Side-chain replacements in a minibinder against an AbiEi antitoxin domain protein

A phenylalanine at the end of a target helix offered an aromatic surface in a site otherwise rich in arginine and lysine. The target was an AbiEi antitoxin C-terminal domain-containing protein from Pirellulaceae, and the binder was a 64-residue minibinder that met it with two helices. All structures described here were computed models, and the outcomes were predictions drawn from them rather than measurements.

Target sequence: MTQSIQAKTLAKIRRNGRSWAFSHVDFAGIGSRDAIDKALERLQREGTIRRVIRGIYDFPDYSKLLDKSLGPDIYQVSRALARKFGWRIQPDGASALNLMRVSTQVPARYVFQSDGPTRTYEIGSTQVRFVHKATKEMNFECDETAVITHGLKSLGSEHVDDSVIAKIRRWLPEDRRSKVLHDSRRVTGWVHEAIRKTCEEGSDGLRILEQQINSAVKGQTE

Starting binder sequence: QRDEDQRDYDEAQAELLRYRARRAAEKAARAASGSVTPKQRREDDEEDRSVEESMERLRRARAL

A model of the two together, with the target as the first chain:
Amino acid sequence: MTQSIQAKTLAKIRRNGRSWAFSHVDFAGIGSRDAIDKALERLQREGTIRRVIRGIYDFPDYSKLLDKSLGPDIYQVSRALARKFGWRIQPDGASALNLMRVSTQVPARYVFQSDGPTRTYEIGSTQVRFVHKATKEMNFECDETAVITHGLKSLGSEHVDDSVIAKIRRWLPEDRRSKVLHDSRRVTGWVHEAIRKTCEEGSDGLRILEQQINSAVKGQTE
Amino acid sequence: QRDEDQRDYDEAQAELLRYRARRAAEKAARAASGSVTPKQRREDDEEDRSVEESMERLRRARAL
């Protein structure tokens, strides 16, 4: 029995997880454009997904502490916009630091370099601006390397300590580390070293500690 | 929703075309002044290719 288009659409949304933002282009191949549009409309009416801005939806994350849905993830929405139009984006340094949660100051405006046209989007009270840049200025192979590099350069070597490294490590998915490390061969010495620390140190220790805690808890409750 | 997306795609395409036109004018001005180096020519060619690729990706996205 073939799954319905709505079921396939929802399955993809769940696989990508809470906070994922998307448009119809992210479901190409699942069904016709009309069928995808109807699926998204039904899911939105049911409250399963939220319309963030025209043509962009997200799968809202929920805070148990705050007992409410979290607002849209600005980076995820920006990436969804980029995919919808076929553009590549990379945040500027200040935006990168906030996206990685190295900076706690929430800017009213995020700025991304883009190979598409200069455009501005309003997401609630937050602005996202894509600024067209020449191709040579967007030379990283993966987006995560660009985010980390732009953020570190904006912060400056004198302000990069173990706390900053830990925050970036927490932000960077573990399965992206090898790609980022490979890309980092093209950056300056101190930025490269910070990326190396992000990708190599800490993760093993954290997993080992978690395993030890989990083993102790399990042995105690048996 | 399709009609709203079509307007968004039209606007994005218009912006890219305006950018391409501005670049063509800038290139003509540099050529007229005699200030085009081989390096500048290579950079201009790369950016022209990038703009055409962006327009092609937009066209493909529109077709979805």
């Amino acid at each position: 029995m073939t799954q319905s288009i709505q079921a396939k659409t929802l399955a993809k949304i769940r696989r990508n997880g809470r906070s994922w933002a998307f448009s119809h282009v992210d479901f190409a191949g699942i069904g016709s454009r009309d069928a995808i549009d109807k699926a998204l409309e039904r899911l939105q009416r049911e409250g399963t997904i939220r319309r963030v801005i025209r043509g962009i939806y997200d799968f809202p994350d929920y805070s148990k502490l705050l007992d409410k849905s979290l607002g849209p993830d600005i980076y995820q929405v920006s990436r969804a916009l980029a995919r919808k139009f076929g553009w590549r984006i990379q945040p500027d340094g200040a935006s990168a630091l906030n996206l990685m949660r190295v900076s706690t100051q929430v800017p009213a405006r995020y700025v991304f370099q883009s190979d598409g046209p200069t455009r501005t989007y309003e997401i609630g009270s937050t602005q996202v601006r894509f600024v067209h840049k020449a191709t040579k200025e967007m030379n990283f192979e993966c987006d995560e390397t660009a985010v980390i590099t732009h953020g570190l350069k904006s912060l400056g070597s004198e302000h990069v300590d173990d706390s900053v490294i830990a925050k970036i490590r927490r932000w960077l998915p573990e399965d992206r580390r090898s790609k980022v490390l490979h890309d980092s061969r093209r950056v300056t010495g101190w930025v490269h070293e910070a990326i190396r620390k992000t990708c190599e140190e800490g993760s093993d220790g954290l997993r080992i500690l978690e395993q030890q805690i989990n083993s102790a808890v399990k042995g105690q409750t048996e | 929703q399709r009609d709203e997306d079509q307007r968004d795609y039209d606007e994005a395409q218009a912006e890219l075309l305006r950018y391409r036109a501005r670049r063509a004018a800038e290139k003509a001005a540099r050529a007229a002044s005699g200030s085009v180096t081989p390096k500048q020519r290579r950079e201009d060619d790369e950016e022209d290719r990038s703009v055409e690729e962006s327009m092609e990706r937009l066209r493909r996205a529109r077709a979805l």

In the starting model, that phenylalanine, F85, was touched by binder residues D8, Y9 and A12 of the first helix and L58 and A61 of the second. Acidic side chains along the first helix paired with basic ones on the target. Each candidate made one replacement in the running best, initially the starting design, and was compared with it.

1. Replacing Y with L at position 9, in the first helix, was predicted to weaken binding greatly. The tyrosine had rested against target K84 and F85 and hydrogen-bonded to the K84 backbone, whereas leucine kept only the F85 contact. Binder D8 also lost its salt bridge to K84, and binder A12 its packing against target F85 and W87. The tyrosine's reach and hydroxyl group probably both mattered, and it was retained.

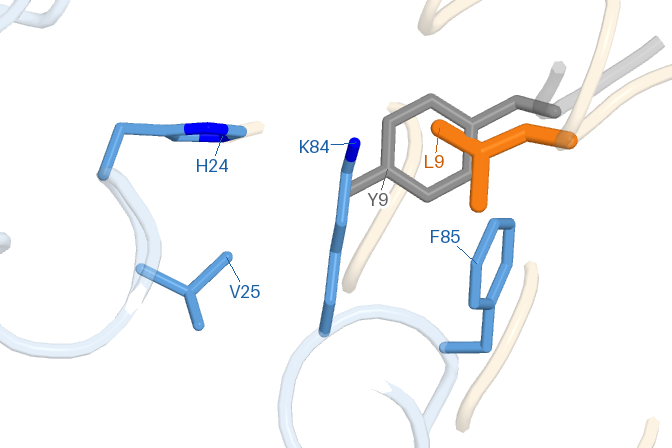
Y to L at position 9, with the old side chain in gray, the new one in orange and target residues H24, V25, K84 and F85 in blue. These views use one predicted model apiece and draw its polar contacts as dashes; the text counts only contacts that most of the models share.

2. A to V at position 61, in the second helix, was predicted to strengthen binding. Alanine had touched only target F85, while valine reached K84 as well. Its extra methyl groups plausibly filled space beside the ring, although contacts elsewhere shifted too, including loss of the salt bridge from binder D8 to K84. This candidate became the running best.

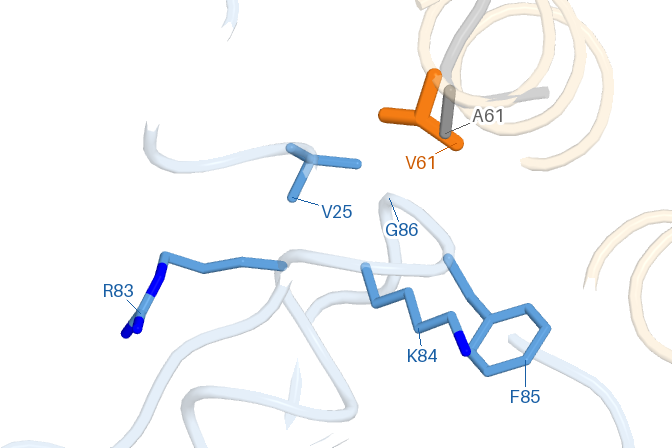
A to V at position 61, shown with target V25, R83, K84, F85 and G86.

3. With D to E at position 8, in the first helix, predicted binding stayed about the same. Glutamate preserved the salt bridge to target R54 and the packing against F85, and added a salt bridge to K84. Either acid appeared to suit this basic patch, and the added pairing brought no evident benefit, so D8 remained.

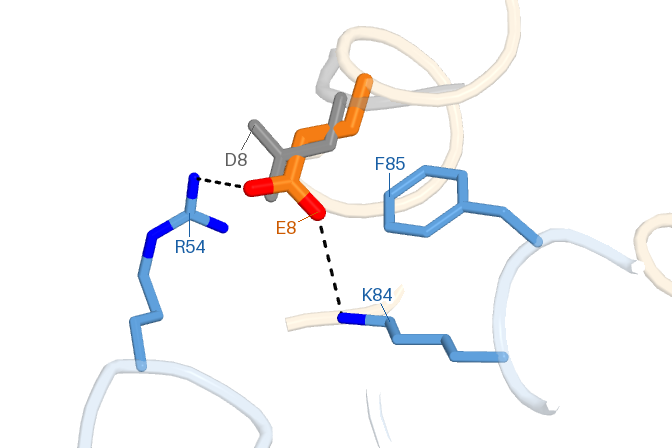
D to E at position 8, beside target R54, K84 and F85.

4. The candidate carrying L to W at position 58, in the second helix, was predicted to bind far more weakly. Leucine had lain against target F85, but tryptophan lay against W87 instead, and binder E43 lost its salt bridge to target K136. The indole may have been too bulky for the space beside F85. Leucine was kept.

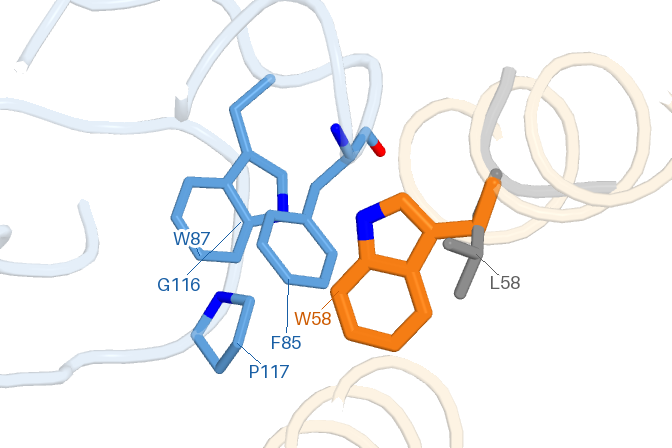
L to W at position 58, among target F85, W87, G116 and P117.

5. S to A at position 54, also in the second helix, was predicted to strengthen binding. Serine had hydrogen-bonded to the backbone of target D115, and alanine simply sat against that residue. The contacts alone did not explain the gain, though alanine's greater preference for helices may have contributed. The running best now carried both A54 and V61.

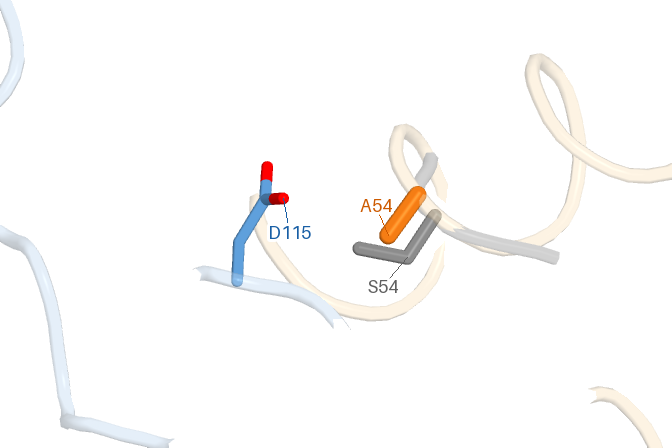
S to A at position 54, next to target D115.

6. Changing Y to K at position 19, in the first helix, made little difference to predicted binding. Lysine gave up the tyrosine's hydrogen bond to target H132 but still leaned on that residue, suggesting that the bond was dispensable. The replacement was not carried forward.

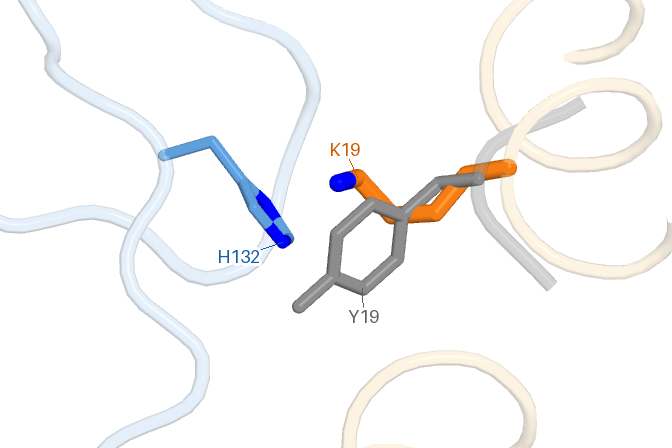
Y to K at position 19, with target H132.

7. R to D at position 2, at the start of the first helix, left predicted binding essentially unchanged. Arginine had formed a salt bridge with target D34 while lying close to the like charge of target R33. Aspartate paired with R33 instead. With opposite charges adjacent on the target, the reversal may merely have exchanged one partner for another. The binder kept R2.

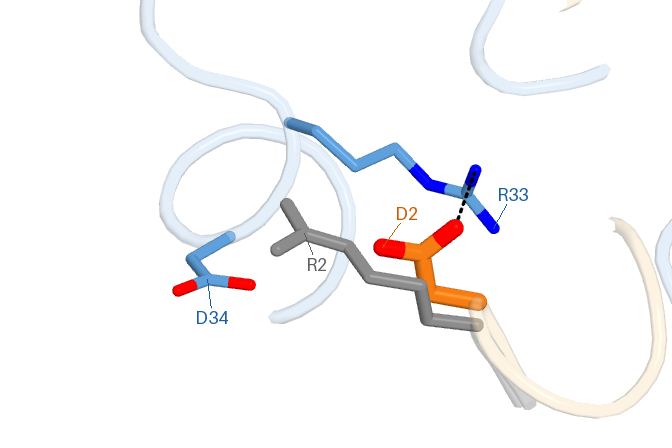
R to D at position 2, alongside target R33 and D34.

8. Much weaker binding was predicted for D to F at position 8. Phenylalanine maintained contact with target F85 but could not make the salt bridge to R54. Farther away, binder L16 lost its packing against target G116 and P117, as did binder A54 against target D115. Since glutamate had been tolerated, the position seemed to favor a negative charge over aromatic bulk. The candidate was set aside.

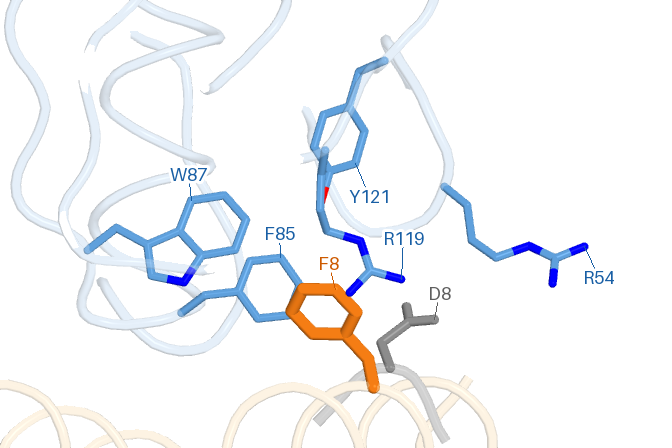
D to F at position 8, with target R54, F85, W87, R119 and Y121.

9. Y to H at position 19 was predicted neither to strengthen nor to weaken binding appreciably. Histidine reproduced both the hydrogen bond and the packing with target H132. Together with the lysine result, this suggested that several side chains able to reach H132 would serve. Tyrosine stayed in the running best.

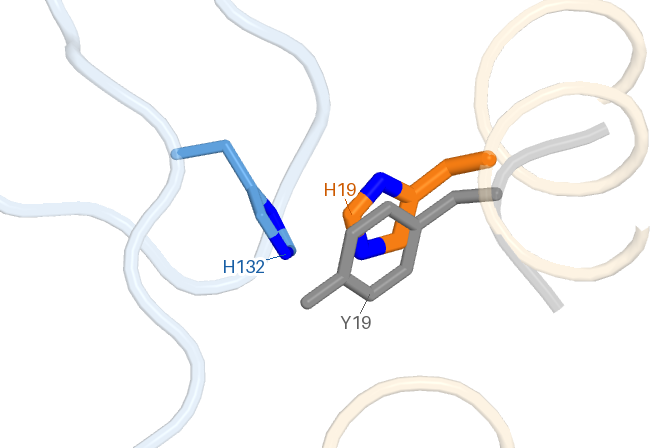
Y to H at position 19, beside target H132.

10. Replacing R with K at position 57, in the second helix, was predicted to weaken binding. Arginine had hydrogen-bonded to the backbone of target G86, packed against G86 and R88, and formed a salt bridge with D115. Lysine kept the salt bridge and the G86 packing but lost the hydrogen bond and the R88 contact. Positive charge alone was apparently insufficient, and arginine was retained.

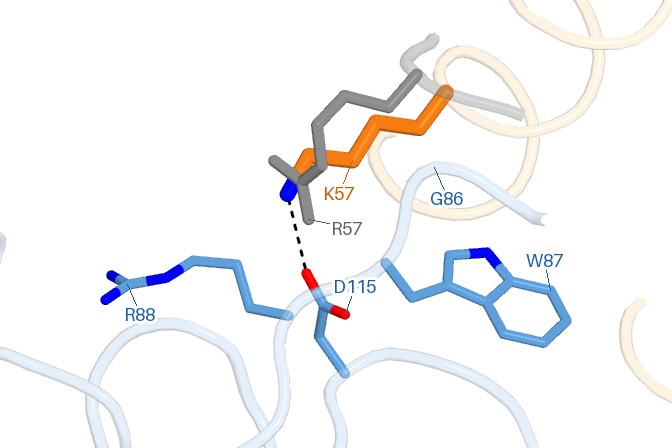
R to K at position 57, shown with target G86, W87, R88 and D115.

11. For L to E at position 64, the binder's last residue, the prediction was a large loss of binding strength. Leucine had covered target V25 and A28, whereas glutamate left them and only grazed target H24 and R33. A carboxylate was probably a poor match for that small nonpolar patch. The running best did not change.

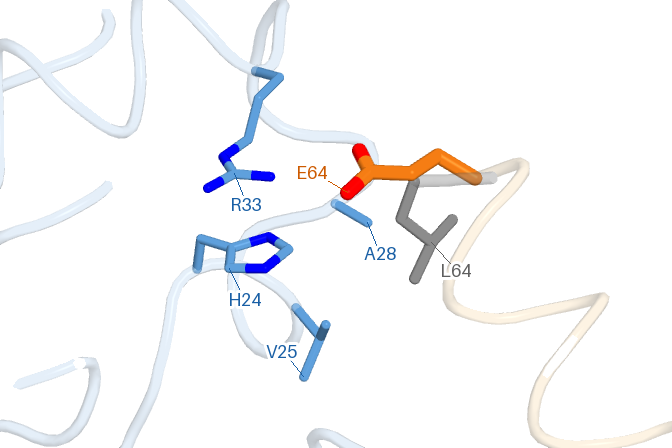
L to E at position 64, near target H24, V25, A28 and R33.

12. E to T at position 4, in the first helix, was predicted to weaken binding. Threonine still touched target R54 but lacked the glutamate's salt bridge to it. As at position 8, the result suggested that this arginine was better met by an acid than by packing alone, and glutamate was kept.

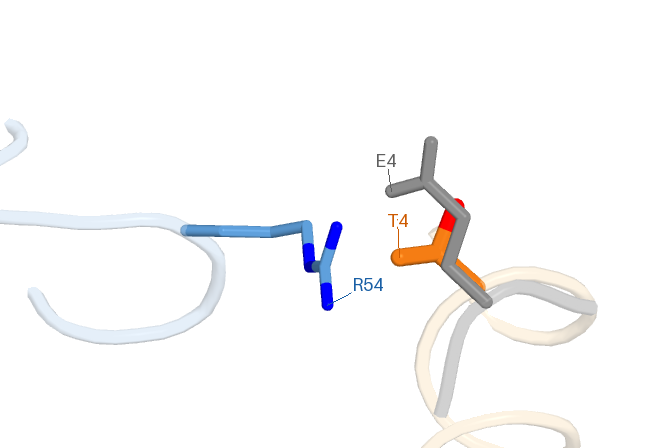
E to T at position 4, next to target R54.

13. Predicted binding held about level after E to T at position 43, in the second helix. Although the glutamate had paired with target K136 in the starting model, it had no consistent target contact in the running best. Threonine had none either, which probably explained the indifference. It was not adopted.

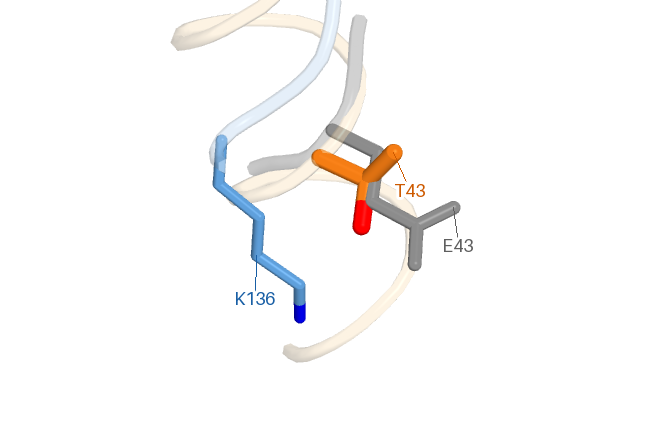
E to T at position 43, with target K136.

14. E to D at position 11, in the first helix, had no clear effect on predicted binding. Both acids made only glancing contact with target R119, so shortening the side chain while keeping its charge presumably disturbed little. The binder retained E11.

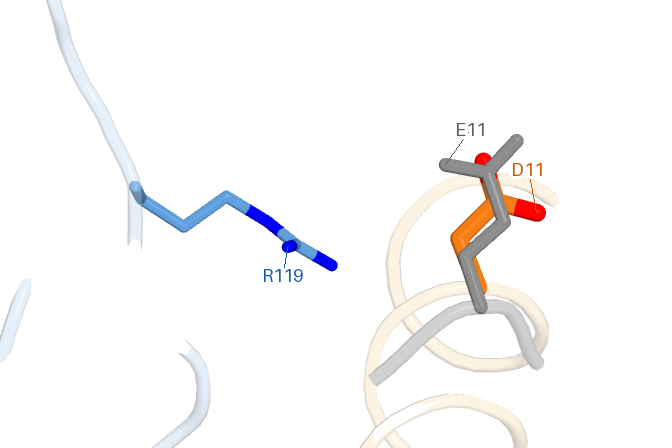
E to D at position 11, beside target R119.

15. Weaker binding was predicted when R was changed to Q at position 57. Glutamine stayed against target G86 but lost the backbone hydrogen bond, the R88 packing and the D115 salt bridge. The shorter, neutral amide seemed unable to span the same surface as arginine, and the candidate was dropped.

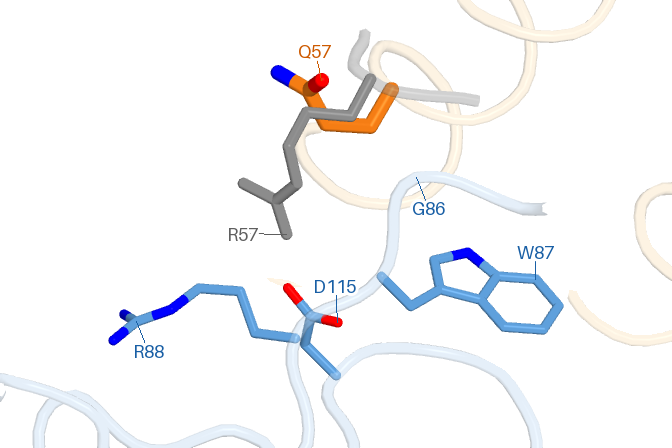
R to Q at position 57, among target G86, W87, R88 and D115.

16. R to H at position 57 was predicted to weaken binding. Histidine preserved the hydrogen bond and packing with target G86, but not the D115 salt bridge. Like lysine and glutamine, it also lost contact with target R88, while binder V61 lost contact with target K84. Arginine was again kept, its advantage probably lying in the combination of reach, charge and hydrogen bonding.

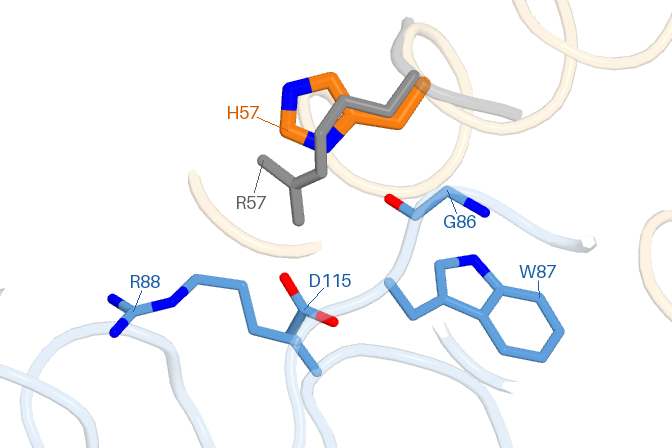
R to H at position 57, alongside target G86, W87, R88 and D115.

17. Q to H at position 1, ahead of the first helix, left predicted binding much as it was. Glutamine had only brushed target R33, R54, G55 and K84, while histidine settled against target E41. A contact at a presumably mobile chain end may have been worth little, and the replacement was not kept.

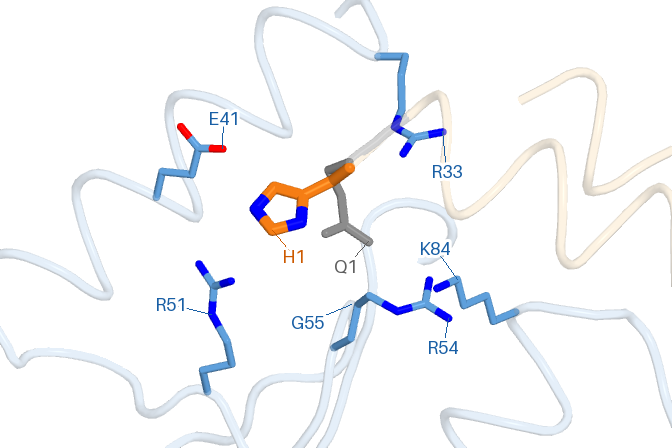
Q to H at position 1, with target R33, E41, R51, R54, G55 and K84.

18. E to K at position 15, in the first helix, was predicted to weaken binding severely. Glutamate had rested on target P117 and formed a salt bridge with R119. The lysine candidate could not be placed reliably on the target, so its contacts were unknown, but repulsion from R119 was a plausible cause. Glutamate remained.

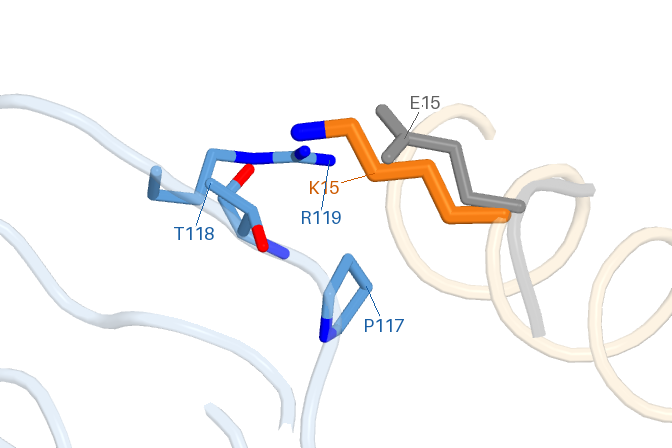
E to K at position 15, laid onto the earlier design's pose, with target P117, T118 and R119.

The best design overall was candidate 5, which combined A to V at position 61 with S to A at position 54. It was predicted to bind more strongly than the starting design, and its interface was modeled with confidence.

Final binder sequence: QRDEDQRDYDEAQAELLRYRARRAAEKAARAASGSVTPKQRREDDEEDRSVEEAMERLRRVRAL

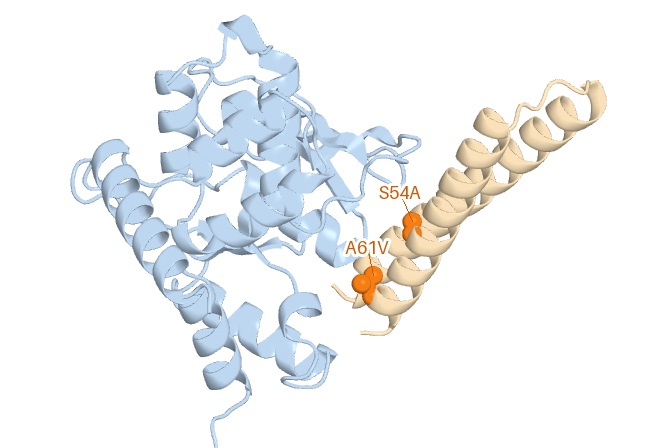
The whole final complex, with the target in pale blue, the binder in pale orange and the side chains that differ from the start as orange spheres.

Taken together, the predictions favored a binder that surrounded target F85 with well-fitted side chains: tyrosine at position 9, which also bonded to the target K84 backbone, leucine at 58 and valine at 61. They preferred alanine to serine at 54, beside target D115, and a nonpolar residue at 64, over target V25 and A28. Around this packing they favored acids at binder positions 4 and 8 for target R54, an acid at 15 for target R119, and arginine at 57 to engage target G86, R88 and D115 together. Binder positions 1, 2, 11, 19 and 43 tolerated the replacements tried. The changes to avoid, on these predictions, were removing or reversing the charge at 4, 8 or 15, putting leucine at 9 or tryptophan at 58, placing an acid at 64, and substituting a shorter side chain for the arginine at 57.